The target was a PIN domain-containing protein from Moraxella nonliquefaciens.

Target sequence: MYLLDTHIVIWLAQEPQKLNERLKALPLNKSIKVYFSTVNLWEVTIKKALGKADFDIDVKLLYQHLIENWYVQLPVLSRHCLLVQNLPLYHKDPFDKLIIAQTMSENFTLITKDTIISQYPNLKLF

Starting antibody Fv, with its heavy chain (HC) and light chain (LC) each numbered sequentially: VH: EVQLVESGGGLVKPGGSLRLSCAASGYDIKEHSIHWVRQAPGKGLEWIGYIFPAFNNIHYNEKFKTRFTISVDKAKNSAYLQMNSLRAEDTAVYYCTRAFYRPTILGYWGQGTLVTVSS VL: DIQMTQSPSSLSASVGDRVTITCRASEDIYDNLAWYQQKPGKVPKLLIYDASTLQTGVPSRFSGTGSGTDYTLTISSLQPEDVATYFCQQYGPYSATFGQGTKLEIK

In silico complex, binder last:
Amino acid sequence: MYLLDTHIVIWLAQEPQKLNERLKALPLNKSIKVYFSTVNLWEVTIKKALGKADFDIDVKLLYQHLIENWYVQLPVLSRHCLLVQNLPLYHKDPFDKLIIAQTMSENFTLITKDTIISQYPNLKLF
Amino acid sequence: EVQLVESGGGLVKPGGSLRLSCAASGYDIKEHSIHWVRQAPGKGLEWIGYIFPAFNNIHYNEKFKTRFTISVDKAKNSAYLQMNSLRAEDTAVYYCTRAFYRPTILGYWGQGTLVTVSS
Amino acid sequence: DIQMTQSPSSLSASVGDRVTITCRASEDIYDNLAWYQQKPGKVPKLLIYDASTLQTGVPSRFSGTGSGTDYTLTISSLQPEDVATYFCQQYGPYSATFGQGTKLEIK
């Protein structure tokens, strides 16, 4: 089972040519679940309001696009939030920390291009 | 009611260009994928490509991507197919279609517009 | 690219017959398959999606089965209004491919 980070979510909608074909084909296999987090949507909302260039996307249409393309929503649960306190301090961004905590808590594989994430010792990466 | 109306078909000489229009009504065009599909007389359906207008996300069948360009005018609620370097084998009825349920399942079809490429 | 091959190219059957049309993909398409009907002089109409899910308003005599690379459209009891060309389509998030079509006629 896979969880997307927020940049991957945005590229799937706006710039899928930046992503490899194996990643884009994952949800076609109905025995595989590829999740996006509600944290992904929240991060876009916040960073768009702050004027961040990579986050200029309509969040409602992004959500609709994800659901229509076989991606599954992963809600934030208390166990995800609590696990954040046990993470090493490699990241300062609270969105990244919570996505990492969700990935570990659910024993998922994270899909990301963030090289700092490779420093986490028990995190499965795509 | 979702409706798609193609226009701009006609007779064109080989090597010429033509722009087809697809006027959408009953929904906001930016919210769903719009596809172009063609059917040569007496032949099968051939997928040309699509656009998801909200993100300007455009995908082509490799056969067409060097000669054909898909675009949208969100203000006019319309999609376009620009066809260049036309050949006799491009003679077909051209349909615009809208996604249903998934981006590439084609649930809503226009009536089509005939393009004839002939000397 | 995924190739879609329909069989037969054409067929004639009598009213009341059970009709089957097959569609073969060049690789596993994970039930990402739709069937379309195009009656003479009309535009195509979606019949079935996800290999087996009937579109709203489609008569229950139509059904879809199959998995992997091999898919079948069945008409359980052919009616005169079913004279049409039938197309399968595989779909992905960024592409689509039609089979070449099967022309169905009444004897």
């Amino acid at each position: 089972m896979y969880l997307l980070d927020t940049h991957i979510v945005i590229w799937l909608a706006q710039e899928p040519q930046k992503l490899n074909e194996r990643l884009k084909a994952l949800p076609l296999n109905k025995s595989i679940k590829v999740y996006f987090s509600t944290v992904n949507l929240w991060e876009v909302t916040i960073k768009k309001a702050l004027g961040k260039a990579d986050f200029d996307i309509d969040v409602k249409l992004l959500y609709q696009h994800l659901i229509e393309n076989w991606y599954v929503q992963l809600p934030v649960l208390s166990r995800h939030c609590l696990l954040v306190q046990n993470l090493p301090l490699y990241h300062k961004d609270p969105f990244d920390k919570l996505i990492i905590a969700q990935t570990m808590s659910e024993n998922f594989t994270l899909i990301t291009k963030d090289t700092i994430i490779s420093q986490y010792p028990n995190l499965k990466l795509f | 009611e979702v409706q798609l109306v193609e226009s701009g078909g006609g007779l064109v000489k080989p090597g010429g260009s033509l722009r087809l229009s697809c006027a959408a009504s009953g929904y906001d065009i930016k919210e769903h994928s719009i596809h172009w599909v063609r059917q040569a007389p007496g032949k099968g359906l051939e997928w040309i490509g699509y656009i998801f207008p909200a993100f300007n996300n455009i995908h082509y069948n490799e056969k067409f991507k060097t000669r054909f360009t898909i675009s949208v005018d969100k203000a006019k609620n319309s999609a376009y197919l620009q066809m260049n370097s036309l050949r006799a084998e491009d003679t077909a009825v051209y349909y615009c279609t809208r996604a249903f349920y998934r981006p590439t399942i084609l649930g809503y079809w226009g009536q089509g517009t005939l393009v004839t490429v002939s000397s | 690219d995924i190739q879609m091959t329909q069989s037969p190219s054409s067929l004639s059957a009598s009213v009341g017959d059970r009709v089957t049309i097959t569609c073969r993909a060049s690789e596993d398409i994970y039930d990402n398959l739709a069937w379309y009907q195009q009656k003479p002089g009309k535009v195509p109409k979606l019949l079935i999606y996800d290999a087996s899910t009937l579109q709203t308003g489609v008569p229950s005599r139509f059904s879809g089965t199959g998995s992997g690379t091999d898919y079948t459209l069945t008409i359980s009891s052919l009616q005169p209004e079913d004279v049409a060309t039938y197309f399968c389509q595989q779909y992905g998030p960024y592409s689509a491919t039609f089979g070449q079509g099967t022309k169905l006629e009444i004897k």

All structures and effects described here were computed, not measured by experiment.

## Mutant 1: LC Gly92Asp

LC Gly92, in CDR-L3, only grazed target Leu28 and Trp70. Replacing it with aspartate was predicted to make the binder less sticky toward the target. The mutant could not be placed reliably, so its contacts were unknown. A charged side chain probably fitted poorly beside these hydrophobic residues, and the starting sequence remained the working design.

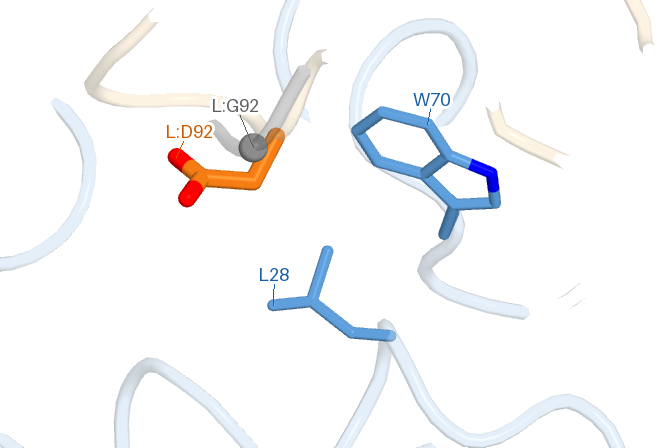
LC Gly92Asp beside target Leu28 and Trp70, with the old residue in gray, the new one in orange and the target in blue. Here and below, any dashes link polar atoms that lie close in one sampled model; some don't hold up in repeat predictions, and the text doesn't count them.

## Mutant 2: HC Asn57Thr

HC Asn57, in CDR-H2, hydrogen-bonded to the backbone of target Ala13 and rested against Pro16. The threonine mutant was expected to bind less avidly than the working design. Its binding position was uncertain, but the shorter, branched threonine may have failed to reach the backbone as the amide had. Asparagine stayed.

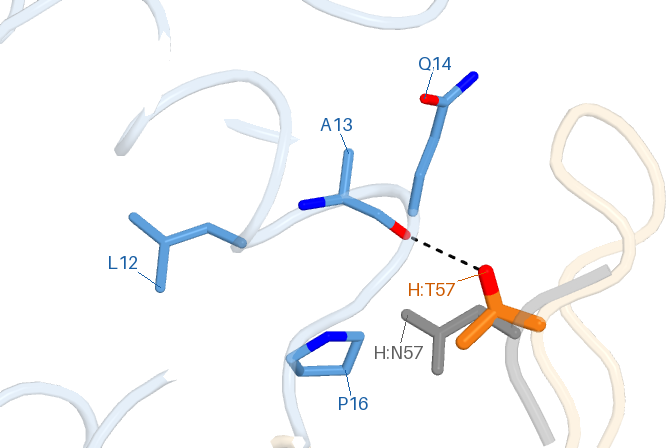
HC Asn57Thr with target Leu12, Ala13, Gln14 and Pro16.

## Mutant 3: HC Phe55His, LC Tyr94Phe

HC Phe55, in CDR-H2, lay against target Ala13, Gln14, Ile57, Leu61 and His65, while LC Tyr94, in CDR-L3, touched target Pro16 and Lys24. Computed binding was essentially unaltered by the two mutations.

The histidine kept target Ala13, Ile57 and Leu61, gave up Gln14 and His65, and added Leu62 and a hydrogen bond to the Asp58 backbone. LC Phe94 kept the tyrosine's partners and added target Leu12. Both replacements were flat rings, which may have preserved enough of the fit. Neither was carried forward.

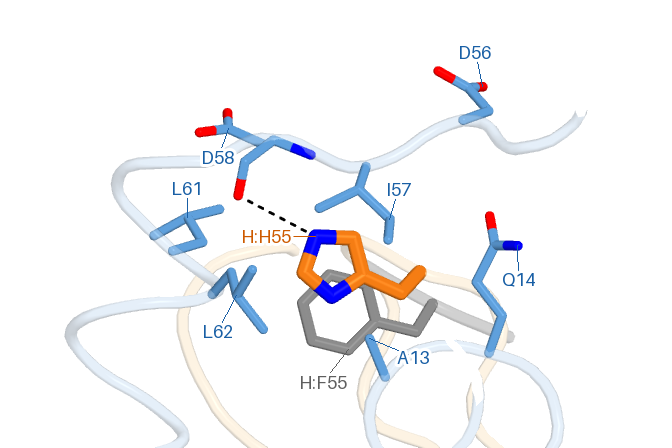
HC Phe55His among target Ala13, Gln14, Ile57, Asp58, Leu61 and Leu62.

## Mutant 4: LC Pro93Thr

LC Pro93, in CDR-L3, sat against target Leu28 and Trp70. In terms of predicted binding, threonine was a large step backward, and it was dropped. No dependable complex emerged. Proline offers a compact nonpolar surface and restrains the backbone, and either property may have mattered here.

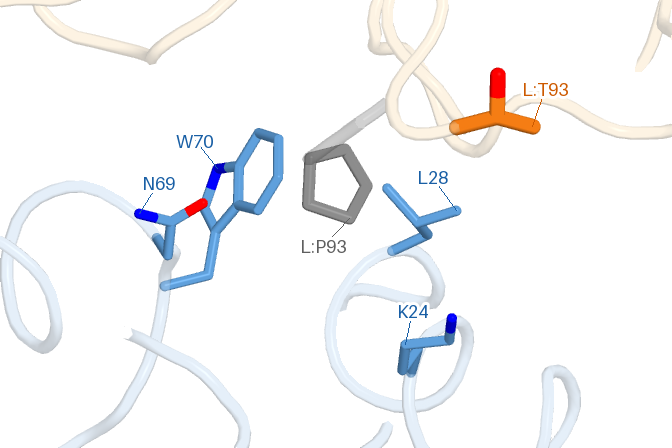
LC Pro93Thr, laid onto the earlier design's pose, with target Lys24, Leu28, Asn69 and Trp70.

## Mutant 5: HC Arg102Asn, HC Pro103Val, LC Tyr94Gly

In CDR-H3, HC Arg102 hydrogen-bonded to the backbone of target Glu68 and leaned on Trp70, and HC Pro103 touched target Asn69. LC Tyr94 met target Pro16 and Lys24. Together, the mutations rendered the binder far less sticky in the prediction and left its placement unresolved. Shortening side chains on both loops may have removed too much support at once, but no single mutation could be blamed. All were discarded.

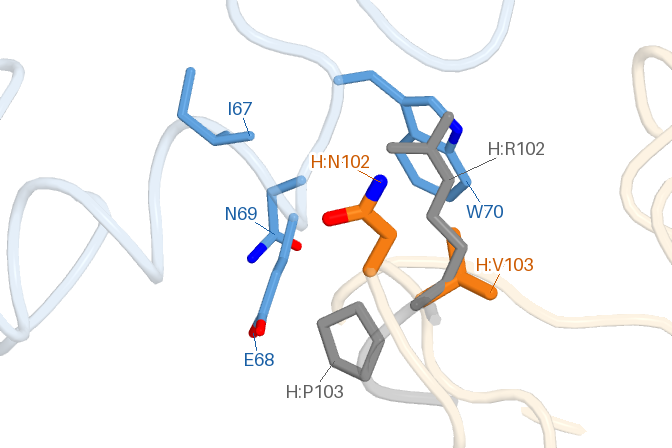
HC Arg102Asn and Pro103Val, laid onto the earlier design's pose, with target Ile67, Glu68, Asn69 and Trp70.

## Mutant 6: HC Glu31Lys, HC Phe52Tyr, LC Tyr94Arg

HC Glu31, in CDR-H1, brushed target Leu61. HC Phe52, in CDR-H2, rested on target His65, and LC Tyr94 on target Pro16 and Lys24. This mutant was expected to bind far less avidly than the working design and was set aside. Without a trustworthy structure, the cause stayed open. An arginine near target Lys24, the charge reversal and the added hydroxyl were all candidates.

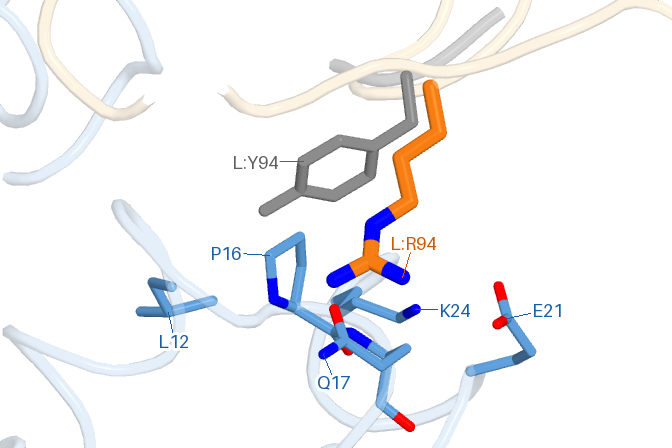
LC Tyr94Arg, laid onto the earlier design's pose, with target Leu12, Pro16, Gln17, Glu21 and Lys24.

## Mutant 7: HC Pro103Asn

HC Pro103 touched target Asn69 from CDR-H3. With asparagine in its place, tighter binding was computed, and the mutant became the working design.

HC Asn103 lay against target Glu68 and formed a backbone-to-backbone hydrogen bond with it. HC Ser33 and Phe52 also engaged that glutamate. In exchange, HC Arg102 lost its bond to target Glu68, LC Tyr30 its bond to target Lys30, and LC Tyr94 its contact with target Pro16. Removing proline frees a backbone NH, which may have helped the loop settle around the glutamate. Valine has that NH too, but its effect in mutant 5 was obscured by other mutations.

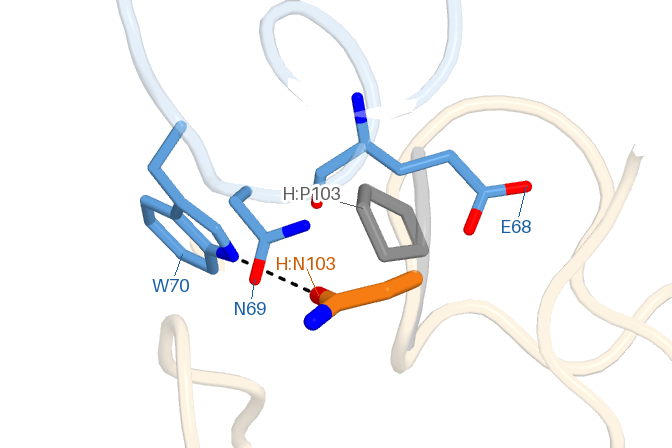
HC Pro103Asn, with the old binder laid onto the new pose, beside target Glu68, Asn69 and Trp70.

## Mutant 8: HC Tyr50Asn, LC Tyr30Phe, LC Tyr94Gly

These tyrosines made only glancing contacts in the working design: HC Tyr50 with target Asn69, LC Tyr30 with target Lys30, and LC Tyr94 with target Lys24, Asn69 and Tyr71. For predicted binding, the combination was neither a gain nor a loss.

LC Phe30 rested on target Asn29, while HC Asn50 and LC Gly94 found no lasting partner. The tyrosines probably contributed little at this stage, although opposing effects could have cancelled. The working design was unchanged.

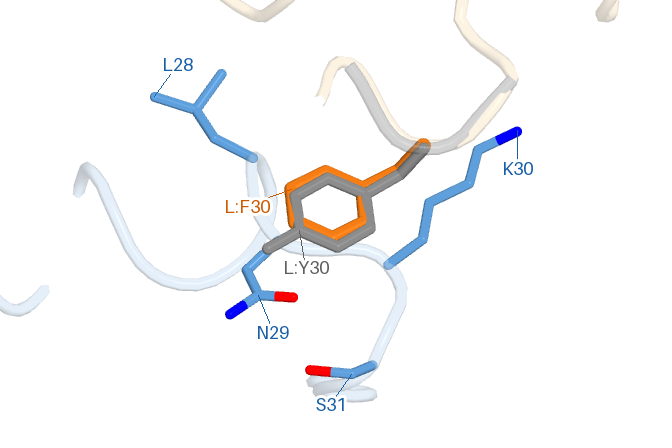
LC Tyr30Phe, with the old binder laid onto the new pose, beside target Leu28, Asn29, Lys30 and Ser31.

## Mutant 9: HC Ser33Asn, HC Tyr101Phe

HC Ser33, in CDR-H1, hydrogen-bonded to target Glu68 through both backbone and side chain. HC Tyr101, in CDR-H3, only skimmed the same residue. The pair made the modelled binder stickier toward the target, and both mutations entered the working design.

HC Asn33 kept the backbone bond, lay against target Glu68 and hydrogen-bonded to Asn69, whereas HC Phe101 had no persistent contact. New backbone bonds also joined HC Asn103 to target Trp70, LC Pro93 to target Asn69, and LC Asp31 to target Lys30. An amide spanning these polar helix residues was a plausible source of the gain, but neither mutation was tested alone.

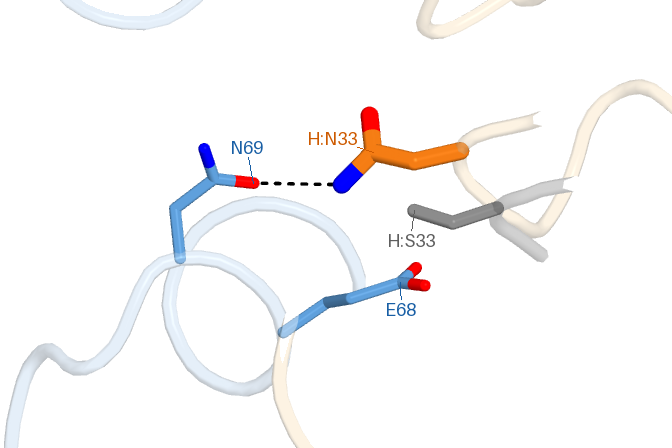
HC Ser33Asn with target Glu68 and Asn69.

## Mutant 10: HC Phe55Trp, HC Thr104Asn, LC Gly92Arg

HC Phe55 nestled among target Ala13, Ile57, Leu61, Leu62 and His65. HC Thr104 lightly touched target Trp70, and LC Gly92 grazed target Leu28 and Trp70. The mutant was predicted to bind far less avidly than the working design and could not be positioned with confidence. Tryptophan may have overfilled its patch, or arginine crowded the glycine site, but the effects were inseparable. None of the mutations was kept.

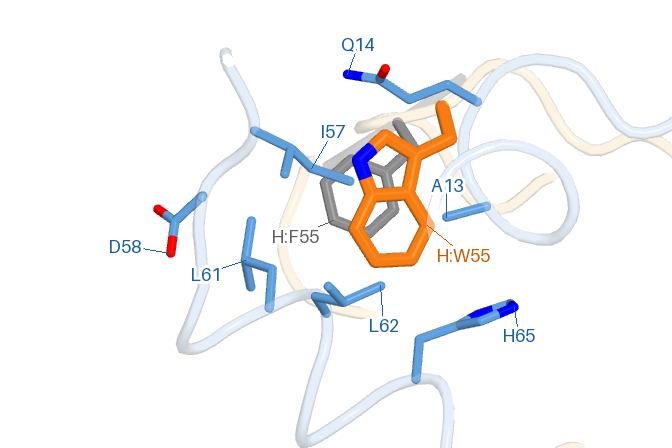
HC Phe55Trp among target Ala13, Gln14, Ile57, Asp58, Leu61, Leu62 and His65.

## Mutant 11: LC Ser52Asp, LC Tyr91Ile, LC Ala96Ser

LC Tyr91, in CDR-L3, lay against target Trp70, while LC Ser52 and Ala96 had no regular contact with the target. The computation gave tighter binding, and all three mutations joined the working design.

LC Ile91 still met target Trp70, so an aromatic ring was not required there. LC Asp52 and Ser96 stayed clear of the target, and LC Asp31 lost its backbone bond to target Lys30. These contacts did not explain the gain.

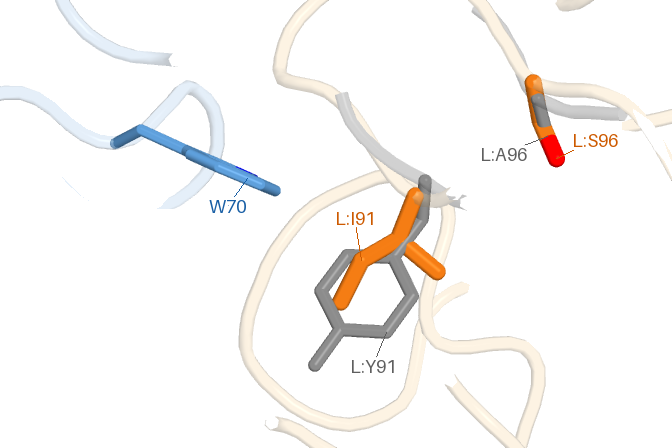
LC Tyr91Ile and Ala96Ser with target Trp70.

## Mutant 12: HC Glu31Ala, HC Phe52Tyr, LC Tyr94Phe

HC Glu31 now rested on target Leu61 and HC Phe52 on target His65. LC Tyr94 touched target Lys24 and Tyr71 and hydrogen-bonded to the latter. In terms of predicted binding, the set was a large step backward, with no reliable structure, and it was rejected.

LC Phe94 lacked the hydroxyl for that bond, although it had been tolerated in mutant 3. Like mutant 6, this one carried HC Phe52Tyr and replaced HC Glu31, which cast suspicion on both sites without isolating either.

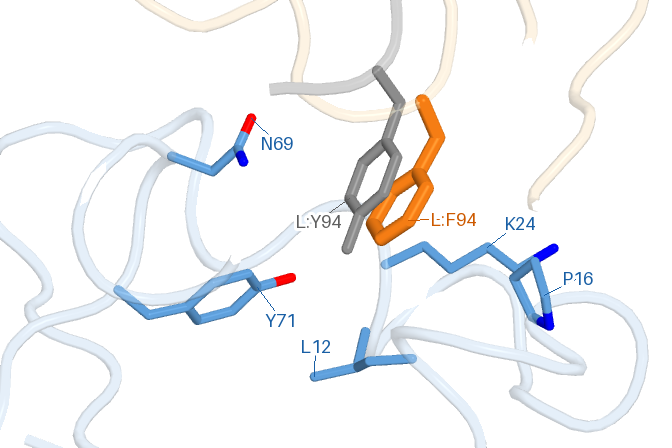
LC Tyr94Phe with target Leu12, Pro16, Lys24, Asn69 and Tyr71.

## Mutant 13: LC Pro93Ala

LC Pro93 fitted against target Pro27, Leu28 and Trp70, and its backbone hydrogen-bonded to Asn69. Alanine was predicted to leave the binder far less sticky, so proline stayed.

LC Ala93 kept target Pro27 and Trp70 but lost Leu28 and the backbone bond. Hydrogen bonds from HC Tyr50 to target Asn69 and from HC Asn57 to target His65 also disappeared, though HC Asn103 gained one to Asn69. Changes in both chains suggested that the proline helped seat the whole Fv.

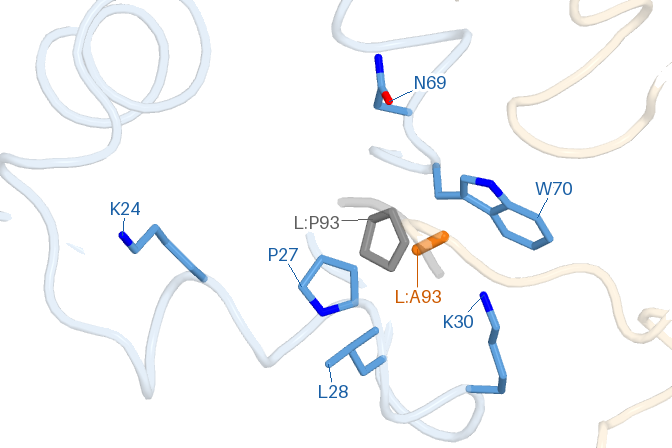
LC Pro93Ala with target Lys24, Pro27, Leu28, Lys30, Asn69 and Trp70.

## Mutant 14: LC Gly92Lys

LC Gly92 still made only slight contact with target Leu28 and Trp70. The lysine mutant was expected to bind far less avidly than the working design and was not retained.

The lysine lay against target Leu28, but HC Asn33 traded its hydrogen bond to target Asn69 for one to Glu68. HC Tyr50 lost its bond to target Asn69, and HC Asn57 its bond to target His65. Since mutants with either charge here fared poorly, the site probably needed glycine's small size or backbone freedom. No neutral replacement was tried.

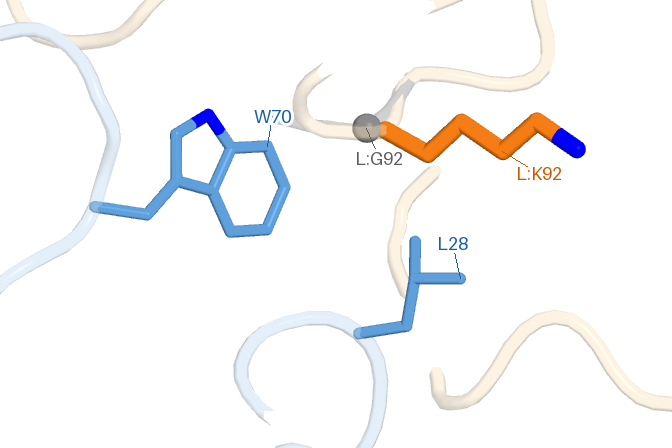
LC Gly92Lys with target Leu28 and Trp70.

## Mutant 15: HC Arg102Pro

HC Arg102 leaned on target Trp70, with its positive charge close to that of target Lys30. Weaker binding was computed for proline, and arginine remained.

HC Pro102 only brushed target Ile67. HC Phe101 and Thr104 picked up contacts, but HC Asn103 lost its backbone bond to target Glu68, and HC Asn33 lost its bond to target Asn69. Giving up the tryptophan contact and reshaping the loop probably outweighed any relief from repulsion.

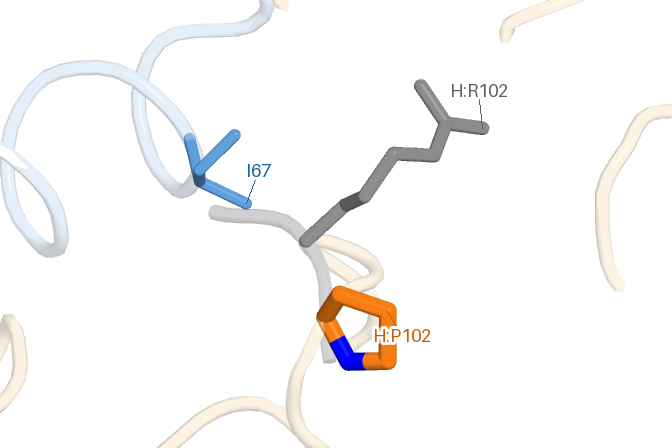
HC Arg102Pro, with the old binder laid onto the new pose, beside target Ile67.

## Mutant 16: HC Glu31His, LC Pro93Tyr

HC Glu31 touched target Leu61, and LC Pro93 met target Pro27, Leu28, Asn69 and Trp70. For predicted binding, the pair was a step backward, and it was not adopted.

HC His31 kept target Leu61. LC Tyr93 reached target His65, Asn69, Trp70 and Tyr71, hydrogen-bonding to His65 and Tyr71, but left Pro27 and Leu28. HC His32 and Asn33 lost hydrogen bonds to target Glu68, while HC Arg102 gained one. The larger ring may have shifted the binder, though the histidine's share was unknown.

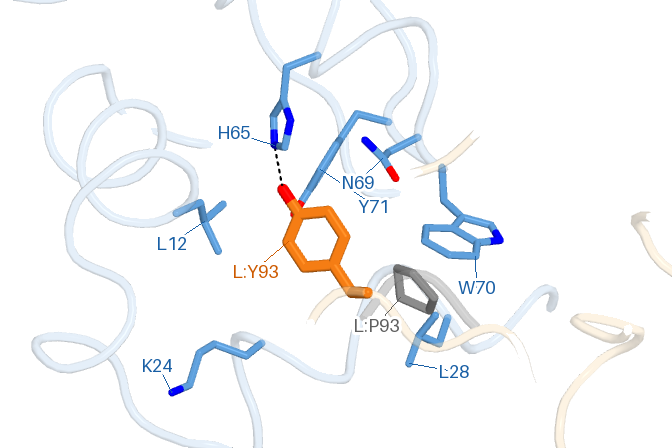
LC Pro93Tyr with target Leu12, Lys24, Leu28, His65, Asn69, Trp70 and Tyr71.

## What the predictions favored

Mutant 11 was the best design, with a confidently modelled interface and far better predicted binding than the start. It carried HC Ser33Asn, Tyr101Phe and Pro103Asn, and LC Ser52Asp, Tyr91Ile and Ala96Ser.

Final sequence: VH: EVQLVESGGGLVKPGGSLRLSCAASGYDIKEHNIHWVRQAPGKGLEWIGYIFPAFNNIHYNEKFKTRFTISVDKAKNSAYLQMNSLRAEDTAVYYCTRAFFRNTILGYWGQGTLVTVSS VL: DIQMTQSPSSLSASVGDRVTITCRASEDIYDNLAWYQQKPGKVPKLLIYDADTLQTGVPSRFSGTGSGTDYTLTISSLQPEDVATYFCQQIGPYSSTFGQGTKLEIK

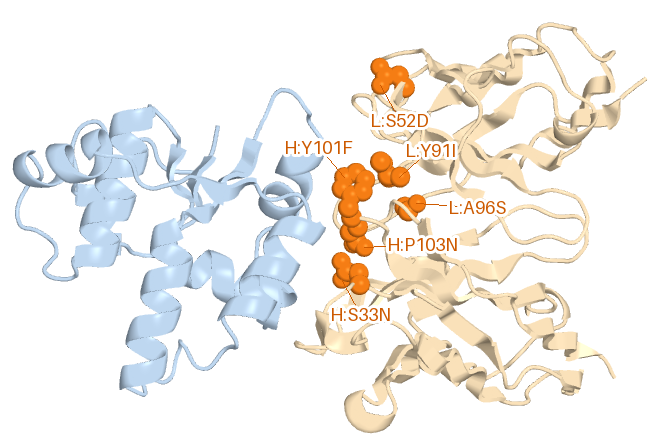
The whole final complex, with the target in pale blue, the binder in pale orange and the side chains that differ from the start as orange spheres.

The predictions favored hydrogen-bonding partners for target Glu68 and Asn69, supplied chiefly by asparagines at HC 33 and 103. Target Trp70 and neighboring Pro27 and Leu28 were best met by proline at LC 93, supported at the tryptophan by a hydrophobic LC 91 and by HC Arg102. The patch around target Ala13, Ile57, Leu61 and Leu62 suited a single ring at HC 55, with HC Asn57 bonding to the target backbone nearby. HC Phe52 covered target His65, and LC Asp50 formed a salt bridge with target Lys30.

The predictions argued against replacing LC Pro93, putting a charged side chain at LC 92, shortening HC Asn57 to threonine or placing proline at HC 102. Tyrosine at HC 52 and tryptophan at HC 55 also warranted caution, though each appeared only alongside other mutations.